The target was a Mut7-C RNAse domain-containing protein from Pseudomonadota.

Target sequence: MRAMPRFLCDEMLGQLCRYLRAAGYDALLARDGASDAQLLRQCREEGRHFLTQDTLIREHKAAHGVALALPHADLDRLIALLDEHYPLDWLSHAFTRCLLDNTILVAADAAASRRVPADALRPGEPLYQCPACGRIYWRGSHYKRMREKLAAWQAARG

Starting minibinder sequence: MSEYERTIERAKREEREFVEEFKRKHPELWEEAMKLLEKYARQGWTEEDLIDYAYARRYGGFNGAR

Modelled complex:
Amino acid sequence: MRAMPRFLCDEMLGQLCRYLRAAGYDALLARDGASDAQLLRQCREEGRHFLTQDTLIREHKAAHGVALALPHADLDRLIALLDEHYPLDWLSHAFTRCLLDNTILVAADAAASRRVPADALRPGEPLYQCPACGRIYWRGSHYKRMREKLAAWQAARG
Amino acid sequence: MSEYERTIERAKREEREFVEEFKRKHPELWEEAMKLLEKYARQGWTEEDLIDYAYARRYGGFNGAR
């Protein structure tokens, strides 16, 4: 049985990292200043694929089978390239992880509705929260627009 | 072939409309989001992504009309 791929994103790939998390993937964002060697070692130790915009990464011996060099391109182009290299599903696990910190979401506690603006929430709508940072998630208009992007990417896969 | 492109373009248009409405209705949160722009724009974040981040930090959730 094959586990879902896990990622470490170059410090310049924050948007991609955010959308990988939105699709439910374990994706870390590199801290400023970490060297490619440090990031490749972390990827090997943790079983992660390294996503980077440094095309010279291919000259690192340790990058073979671990790193994917990505161009400076808009998100849709980057998604298409990821689809060529990884067996991704953009919808089946969507919105199960915190966009801010990668933590798996849980059902929100009873008090959570008080932190959501009254005009944003339907009565009885399920709420989720990040147990690490406390962010509350619900299915508002931003969720719908993000989901539309994920759905379009999934449809493009066939 | 163009179905994918039409769906993406619709989402981008709706995102722009949301951002314009958000600026009018929540100018203080927009200013907070713009303070984050220097760091996160280099990471490819759009204005809606920044609005979501700023809103979540203040309210613990994402701003969205029903």

All structures and effects on binding described here were computed, and none was measured in an experiment.

## Step 1: E48Q/R66W

The paired substitutions E48Q/R66W reduced predicted binding. Binder Glu48, in helix 3, had lain against target His142 and formed a salt bridge with Arg145, whereas the binder's terminal Arg66 only grazed the target. The variant could not be placed reliably. Loss of the salt bridge was a plausible cause, but the two substitutions were not separated.

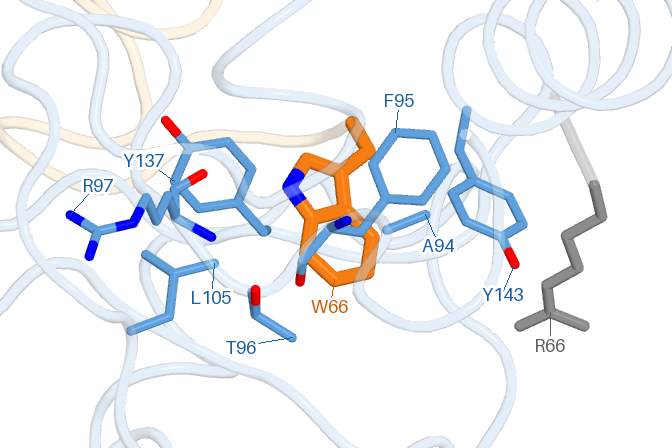
R66W, with the variant overlaid on the earlier pose, showing the old side chain in gray, the new in orange, and target residues including Phe95, Arg97 and Tyr137 in blue. These views use one predicted model apiece and draw its polar contacts as dashes; the discussion ignores those that don't recur across predictions.

## Step 2: T7N/G64S

Predicted affinity fell with T7N/G64S. Binder Thr7, in helix 1, had only brushed target Glu148 and Ala152, as had Gly64, in the binder's C-terminal loop, against target Trp138 and Ser141. These marginal contacts did not explain the decline, and the variant yielded no trustworthy model of the complex.

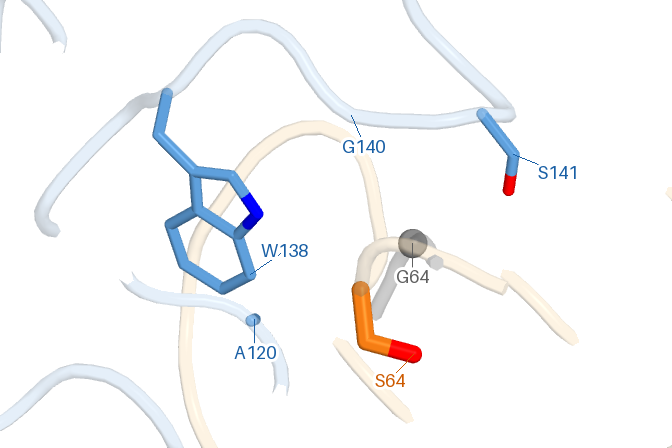
G64S beside target Trp138, Gly140 and Ser141.

## Step 3: E48H

On its own, E48H was predicted to destabilize the complex. Histidine is mostly uncharged at neutral pH and cannot replace glutamate in a salt bridge with target Arg145. Although the new binding mode was uncertain, the result suggested that this binder position benefited from a negative charge.

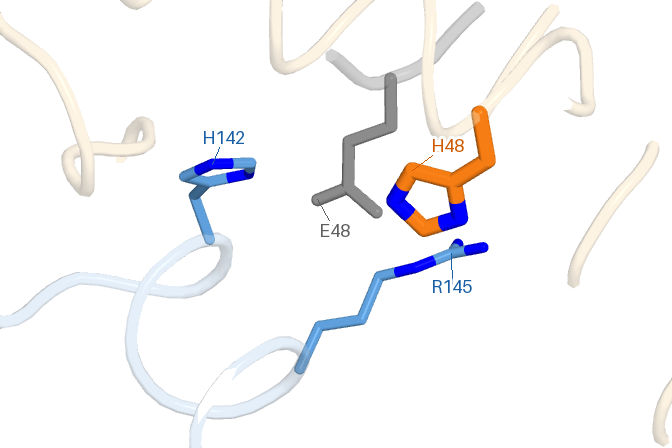
E48H with target His142 and Arg145.

## Step 4: N63Y

N63Y lowered predicted affinity. In the binder's C-terminal loop, Asn63 had made glancing contact with target Trp138, Ser141 and His142. An aromatic ring may have fitted poorly there, but no dependable structure emerged to show it.

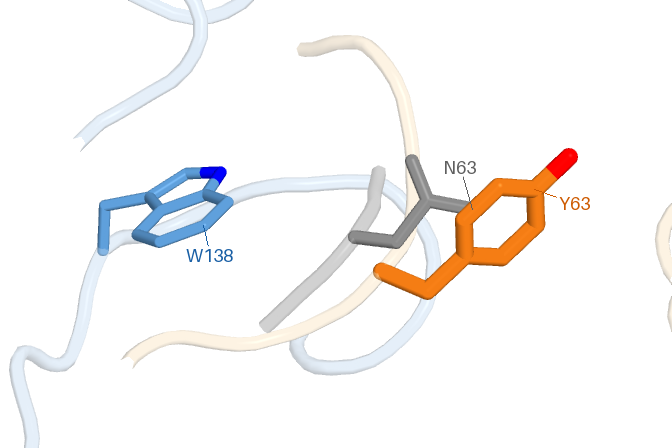
N63Y next to target Trp138.

## Step 5: E48N/A56I

With E48N/A56I, predicted binding was reduced. Asparagine removed the charge that had paired with target Arg145, while isoleucine added branched bulk where binder Ala56 had rested against target Arg135. Either helix 3 substitution could have been responsible, and the variant's contacts remained unresolved.

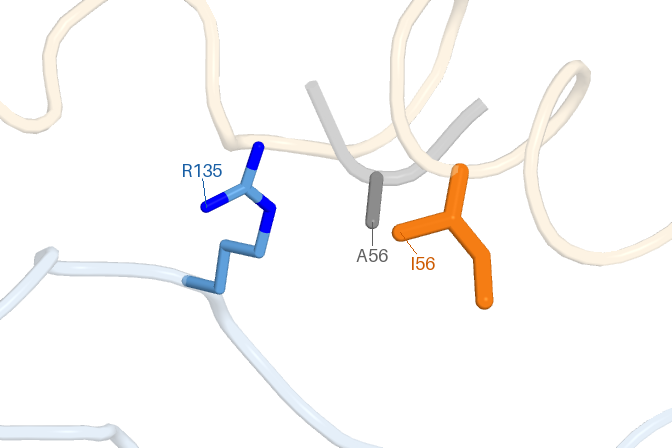
A56I beside target Arg135.

## Step 6: A65Y

A65Y left predicted binding essentially unchanged. This binder loop position exchanged a faint contact with target Ser141 for one with Trp138, so the larger ring found little to hold. Binder Asp52 and Ala56 also lost their interactions with target Arg135, and the substitution was not retained.

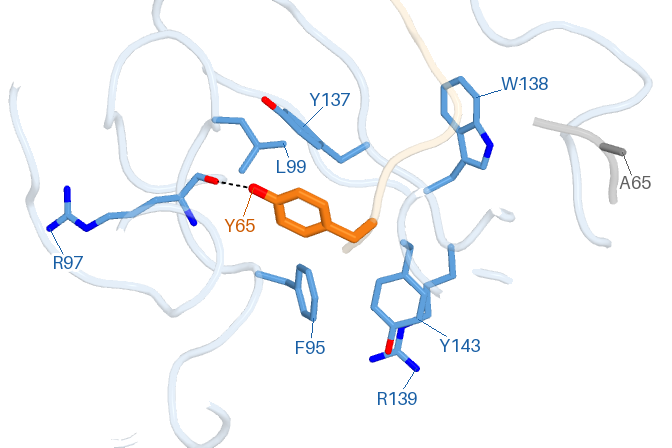
A65Y, with the old binder overlaid on the new pose, near target Tyr137, Trp138 and Arg139.

## Step 7: Y53A/A56I

The combination Y53A/A56I was predicted to destabilize the complex. It removed the binder ring that had leaned on target Leu100 and enlarged the side chain facing target Arg135. Both variants containing Ile56 had now lacked a reliable placement, but each carried a second substitution, so isoleucine could not be blamed alone.

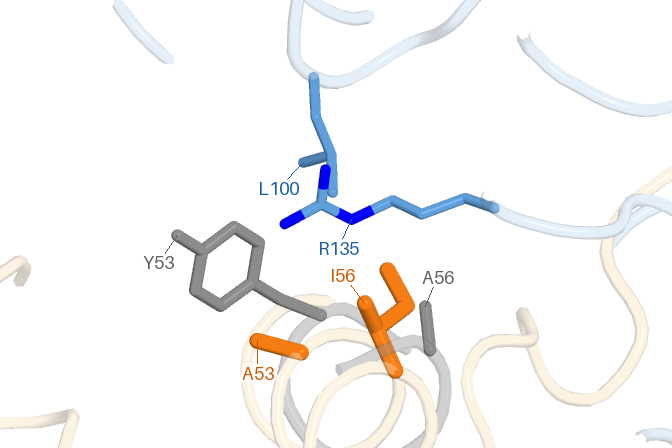
Y53A/A56I with target Leu100 and Arg135.

## Step 8: E15W/G61I

Predicted affinity dropped after E15W/G61I. Binder Glu15 had formed a salt bridge with target Lys149, and binder Gly61 had skimmed target Arg135, Ile136 and Trp138. Lost charge pairing or a stiffer loop could account for the result, although the model was too uncertain to distinguish them. The starting design remained the parent sequence.

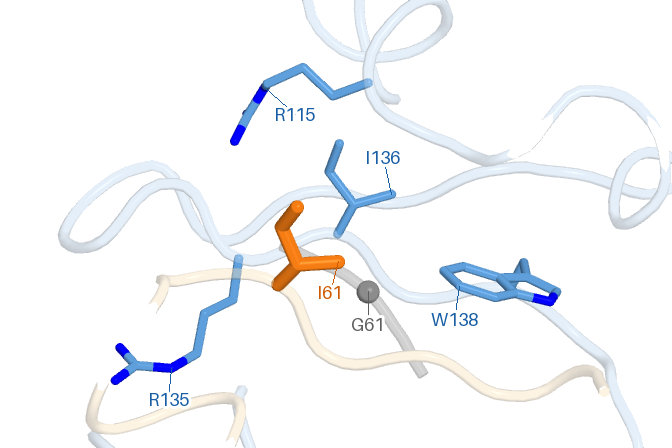
G61I among target Arg115, Arg135, Ile136 and Trp138.

## Step 9: Y53E

With Y53E, predicted affinity rose sharply. Binder position 53 gave up its packing against target Leu100 for a salt bridge with Arg135, suggesting that a carboxylate suited this arginine-rich surface better than an aromatic ring.

Other charges changed partners. New salt bridges joined binder Lys12, Glu48 and Asp52 to target Asp74, Lys149 and Arg145, respectively. Target Arg18 lost its bridge to binder Asp52 and its packing with Asp49, and binder Glu48 no longer lay against target His142. The variant became the parent sequence.

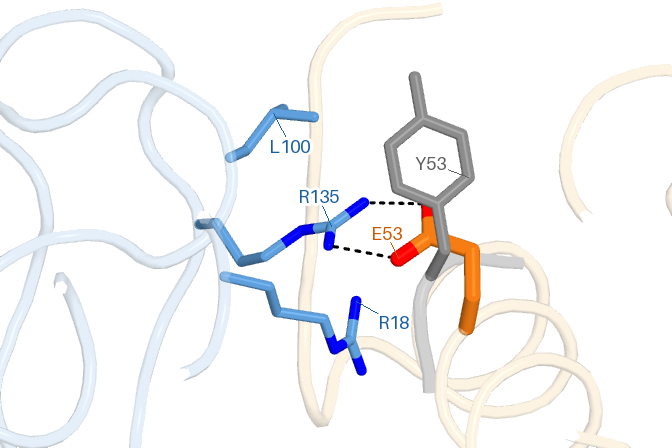
Y53E with target Arg18, Leu100 and Arg135.

## Step 10: I8V

I8V made no appreciable difference to predicted binding. Shortening this helix 1 side chain loosened its contact with target Asp76. Elsewhere, binder Gly60 gained a backbone hydrogen bond to target Ile136, and binder Asn63 settled against target Gly140. These shifts may have offset one another, and Ile8 was kept.

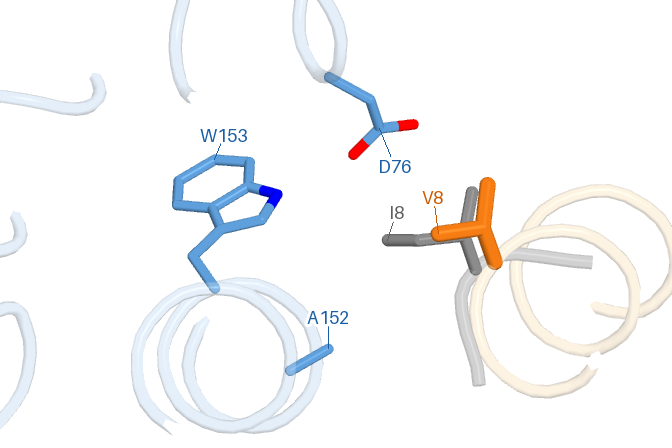
I8V near target Asp76, Ala152 and Trp153.

## Step 11: F62Y

Predicted affinity held roughly steady with F62Y. Both rings reached from the binder loop to target Leu99 and Tyr137, but tyrosine contacted target Met146 in place of Arg135 and His142. The site apparently accepted either aromatic residue, and the parent sequence retained Phe62.

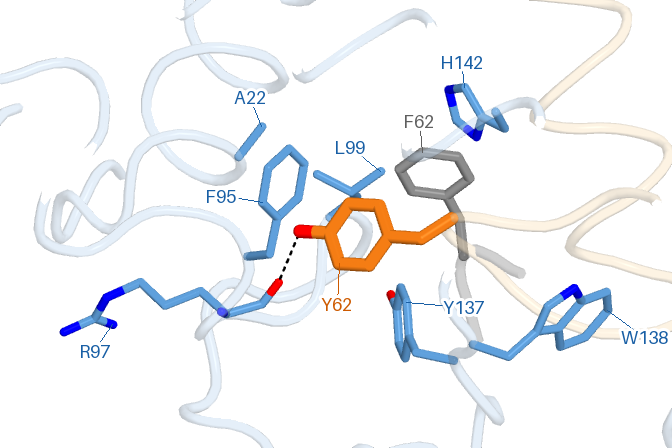
F62Y, with the old binder overlaid on the new pose, near target Leu99, Tyr137 and His142.

## Step 12: F18W/D52A

Together, F18W/D52A improved predicted binding. In binder helix 1, Trp18 preserved the contact with target Arg145 and extended to His142. Binder Ala52 still touched that histidine but surrendered aspartate's hydrogen bond to it, along with the salt bridge to target Arg145.

Binder Tyr55 also came against target His142, and binder Gly60 gained a backbone hydrogen bond to target Ile136. Closer packing around the histidine may have outweighed the lost polar interactions. Neither substitution could be credited alone, and both were carried forward.

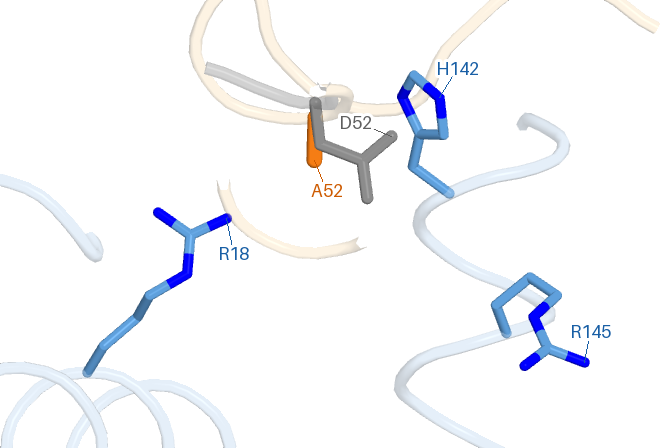
D52A with target Arg18, His142 and Arg145.

## Step 13: E15M

E15M caused predicted affinity to fall. In this parent sequence, binder Glu15 only grazed target Arg145. Methionine packed against target Lys149, and binder Lys12 gained a salt bridge to target Asp76, so the contacts did not explain the loss. Removing a negative charge near two basic residues may have cost longer-range attraction.

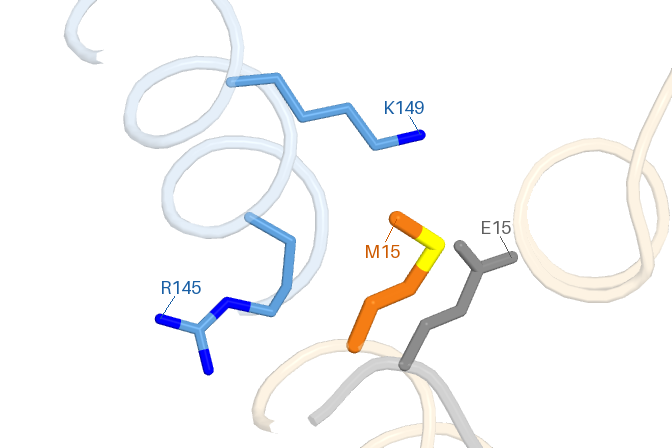
E15M beside target Arg145 and Lys149.

## Step 14: A52T

After A52T, predicted binding was about the same. Threonine maintained the packing with target His142 and added a hydrogen bond to Arg18. Such a bond may merely repay the cost of stripping water from a hydroxyl group. The binder kept Ala52.

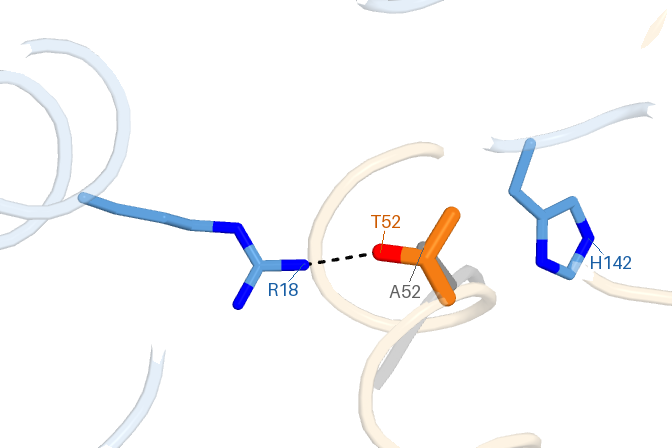
A52T with target Arg18 and His142.

## Step 15: D49E

D49E was predicted to destabilize the complex. The longer helix 3 side chain kept its hydrogen bonds to target Gln15 and Tyr19, while adding packing and a salt bridge with Arg18. However, binder Glu53 lost its own bridge to that arginine, binder Glu48 exchanged target Lys149 for His142, and binder Trp18 lost its packing with the histidine. The extra methylene seemed to disturb the surrounding network more than it helped locally.

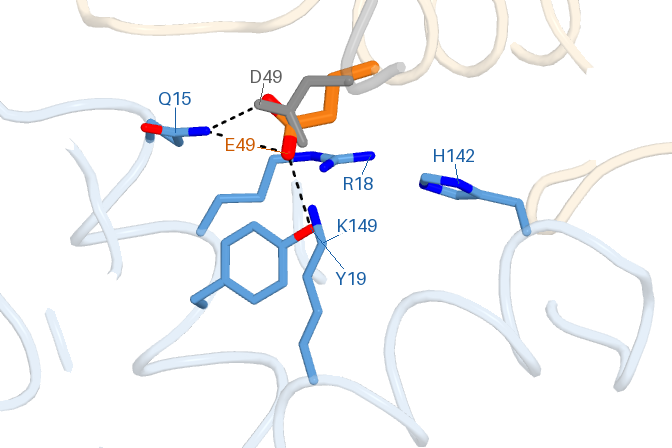
D49E among target Gln15, Arg18, Tyr19, His142 and Lys149.

## Step 16: G44Q

Predicted binding was reduced by G44Q. In the loop between binder helices 2 and 3, Gly44 had made a backbone hydrogen bond to target Gln15. Glutamine instead bonded to target Gln53 and the backbone of target Met12. Glycine permits conformations that strain other residues, and this turn may have depended on that freedom.

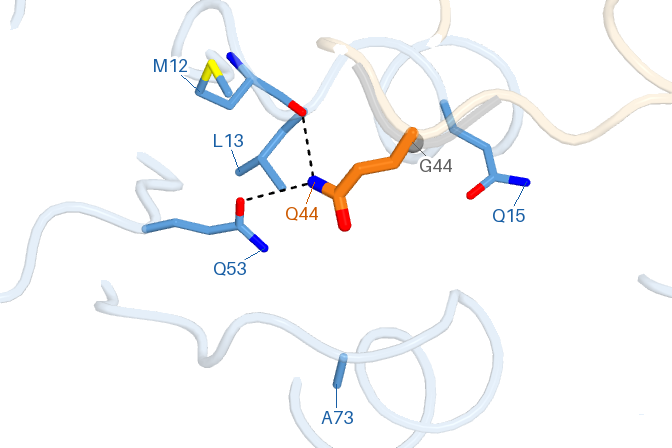
G44Q near target Met12, Gln15 and Gln53.

## Step 17: A11L

A11L raised predicted affinity. Binder Ala11 had made no persistent contact, whereas leucine reached from helix 1 to target Glu148 and Lys149, probably covering the nonpolar stems of their side chains. Binder Lys12 also gained a salt bridge with target Asp76, and binder Arg66 came to rest on target Arg122. Leu11 entered the parent sequence.

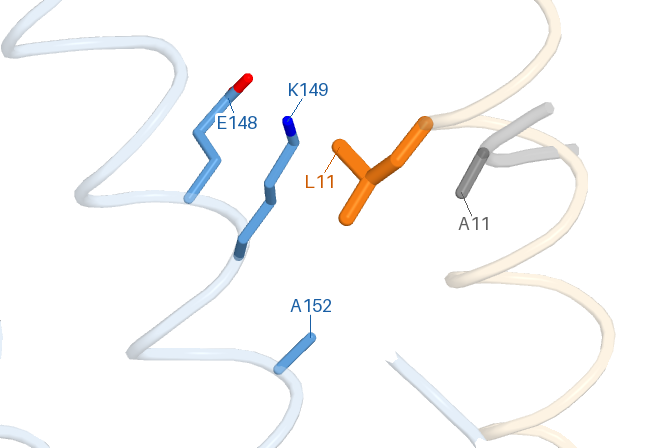
A11L with target Glu148, Lys149 and Ala152.

## Step 18: W18F

The reversion W18F was predicted to stabilize the complex and was retained. Phenylalanine kept the contacts with target His142 and Arg145 and added Ser141. Target Arg145 gained a salt bridge with binder Glu14 and a backbone hydrogen bond from Leu11, while binder Ile51 met target His142.

The smaller ring may have let its neighbors approach more closely. The result also hinted that D52A had driven the gain in step 12, although Leu11 had since changed the background.

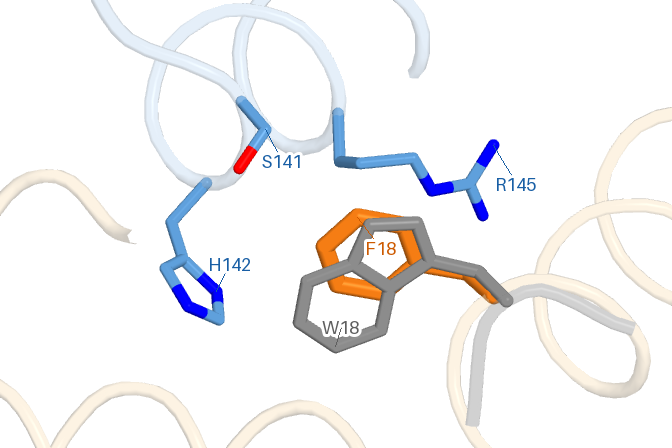
W18F beside target Ser141, His142 and Arg145.

## The final design and the target's preferences

The best design combined A11L/D52A/Y53E, and its predicted binding was far better than that of the starting sequence.

Final sequence: MSEYERTIERLKREEREFVEEFKRKHPELWEEAMKLLEKYARQGWTEEDLIAEAYARRYGGFNGAR

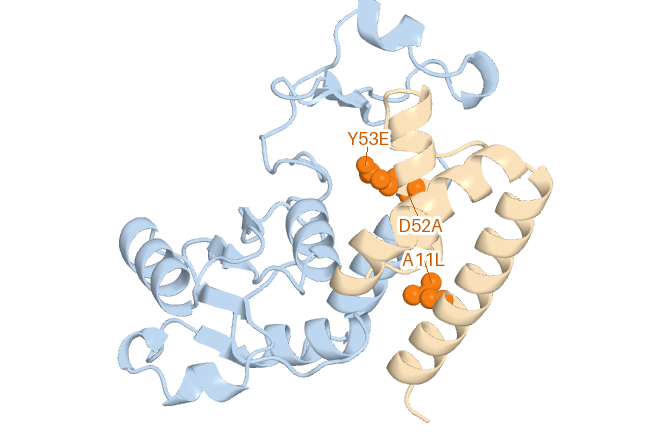
The final complex, with the target in pale blue, the binder in pale orange and the side chains that differ from the start as orange spheres.

The predictions favored an acidic face on binder helix 3, with Glu48 paired to target Arg145 and Lys149, and binder Glu53 to target Arg18 and Arg135. The short binder Asp49 was preferred for hydrogen bonding to target Gln15 and Tyr19. Around target His142, packing appeared to matter more than charge, with a small neutral residue at binder position 52 and phenylalanine at 18. Leucine at binder position 11 extended the packing to target Glu148.

The binder's loops completed the modelled interface. Gln43 and Gly44 made backbone hydrogen bonds around target Gln15, binder Gly60 bonded to target Ile136, and an aromatic ring at binder position 62 lay against target Leu99 and Tyr137.

The predictions disfavored removing the charge at binder positions 15 or 48, lengthening Asp49 and replacing Gly44 with glutamine. Extra bulk in the C-terminal loop brought no predicted benefit, and added contacts were a poor guide when they displaced existing ones.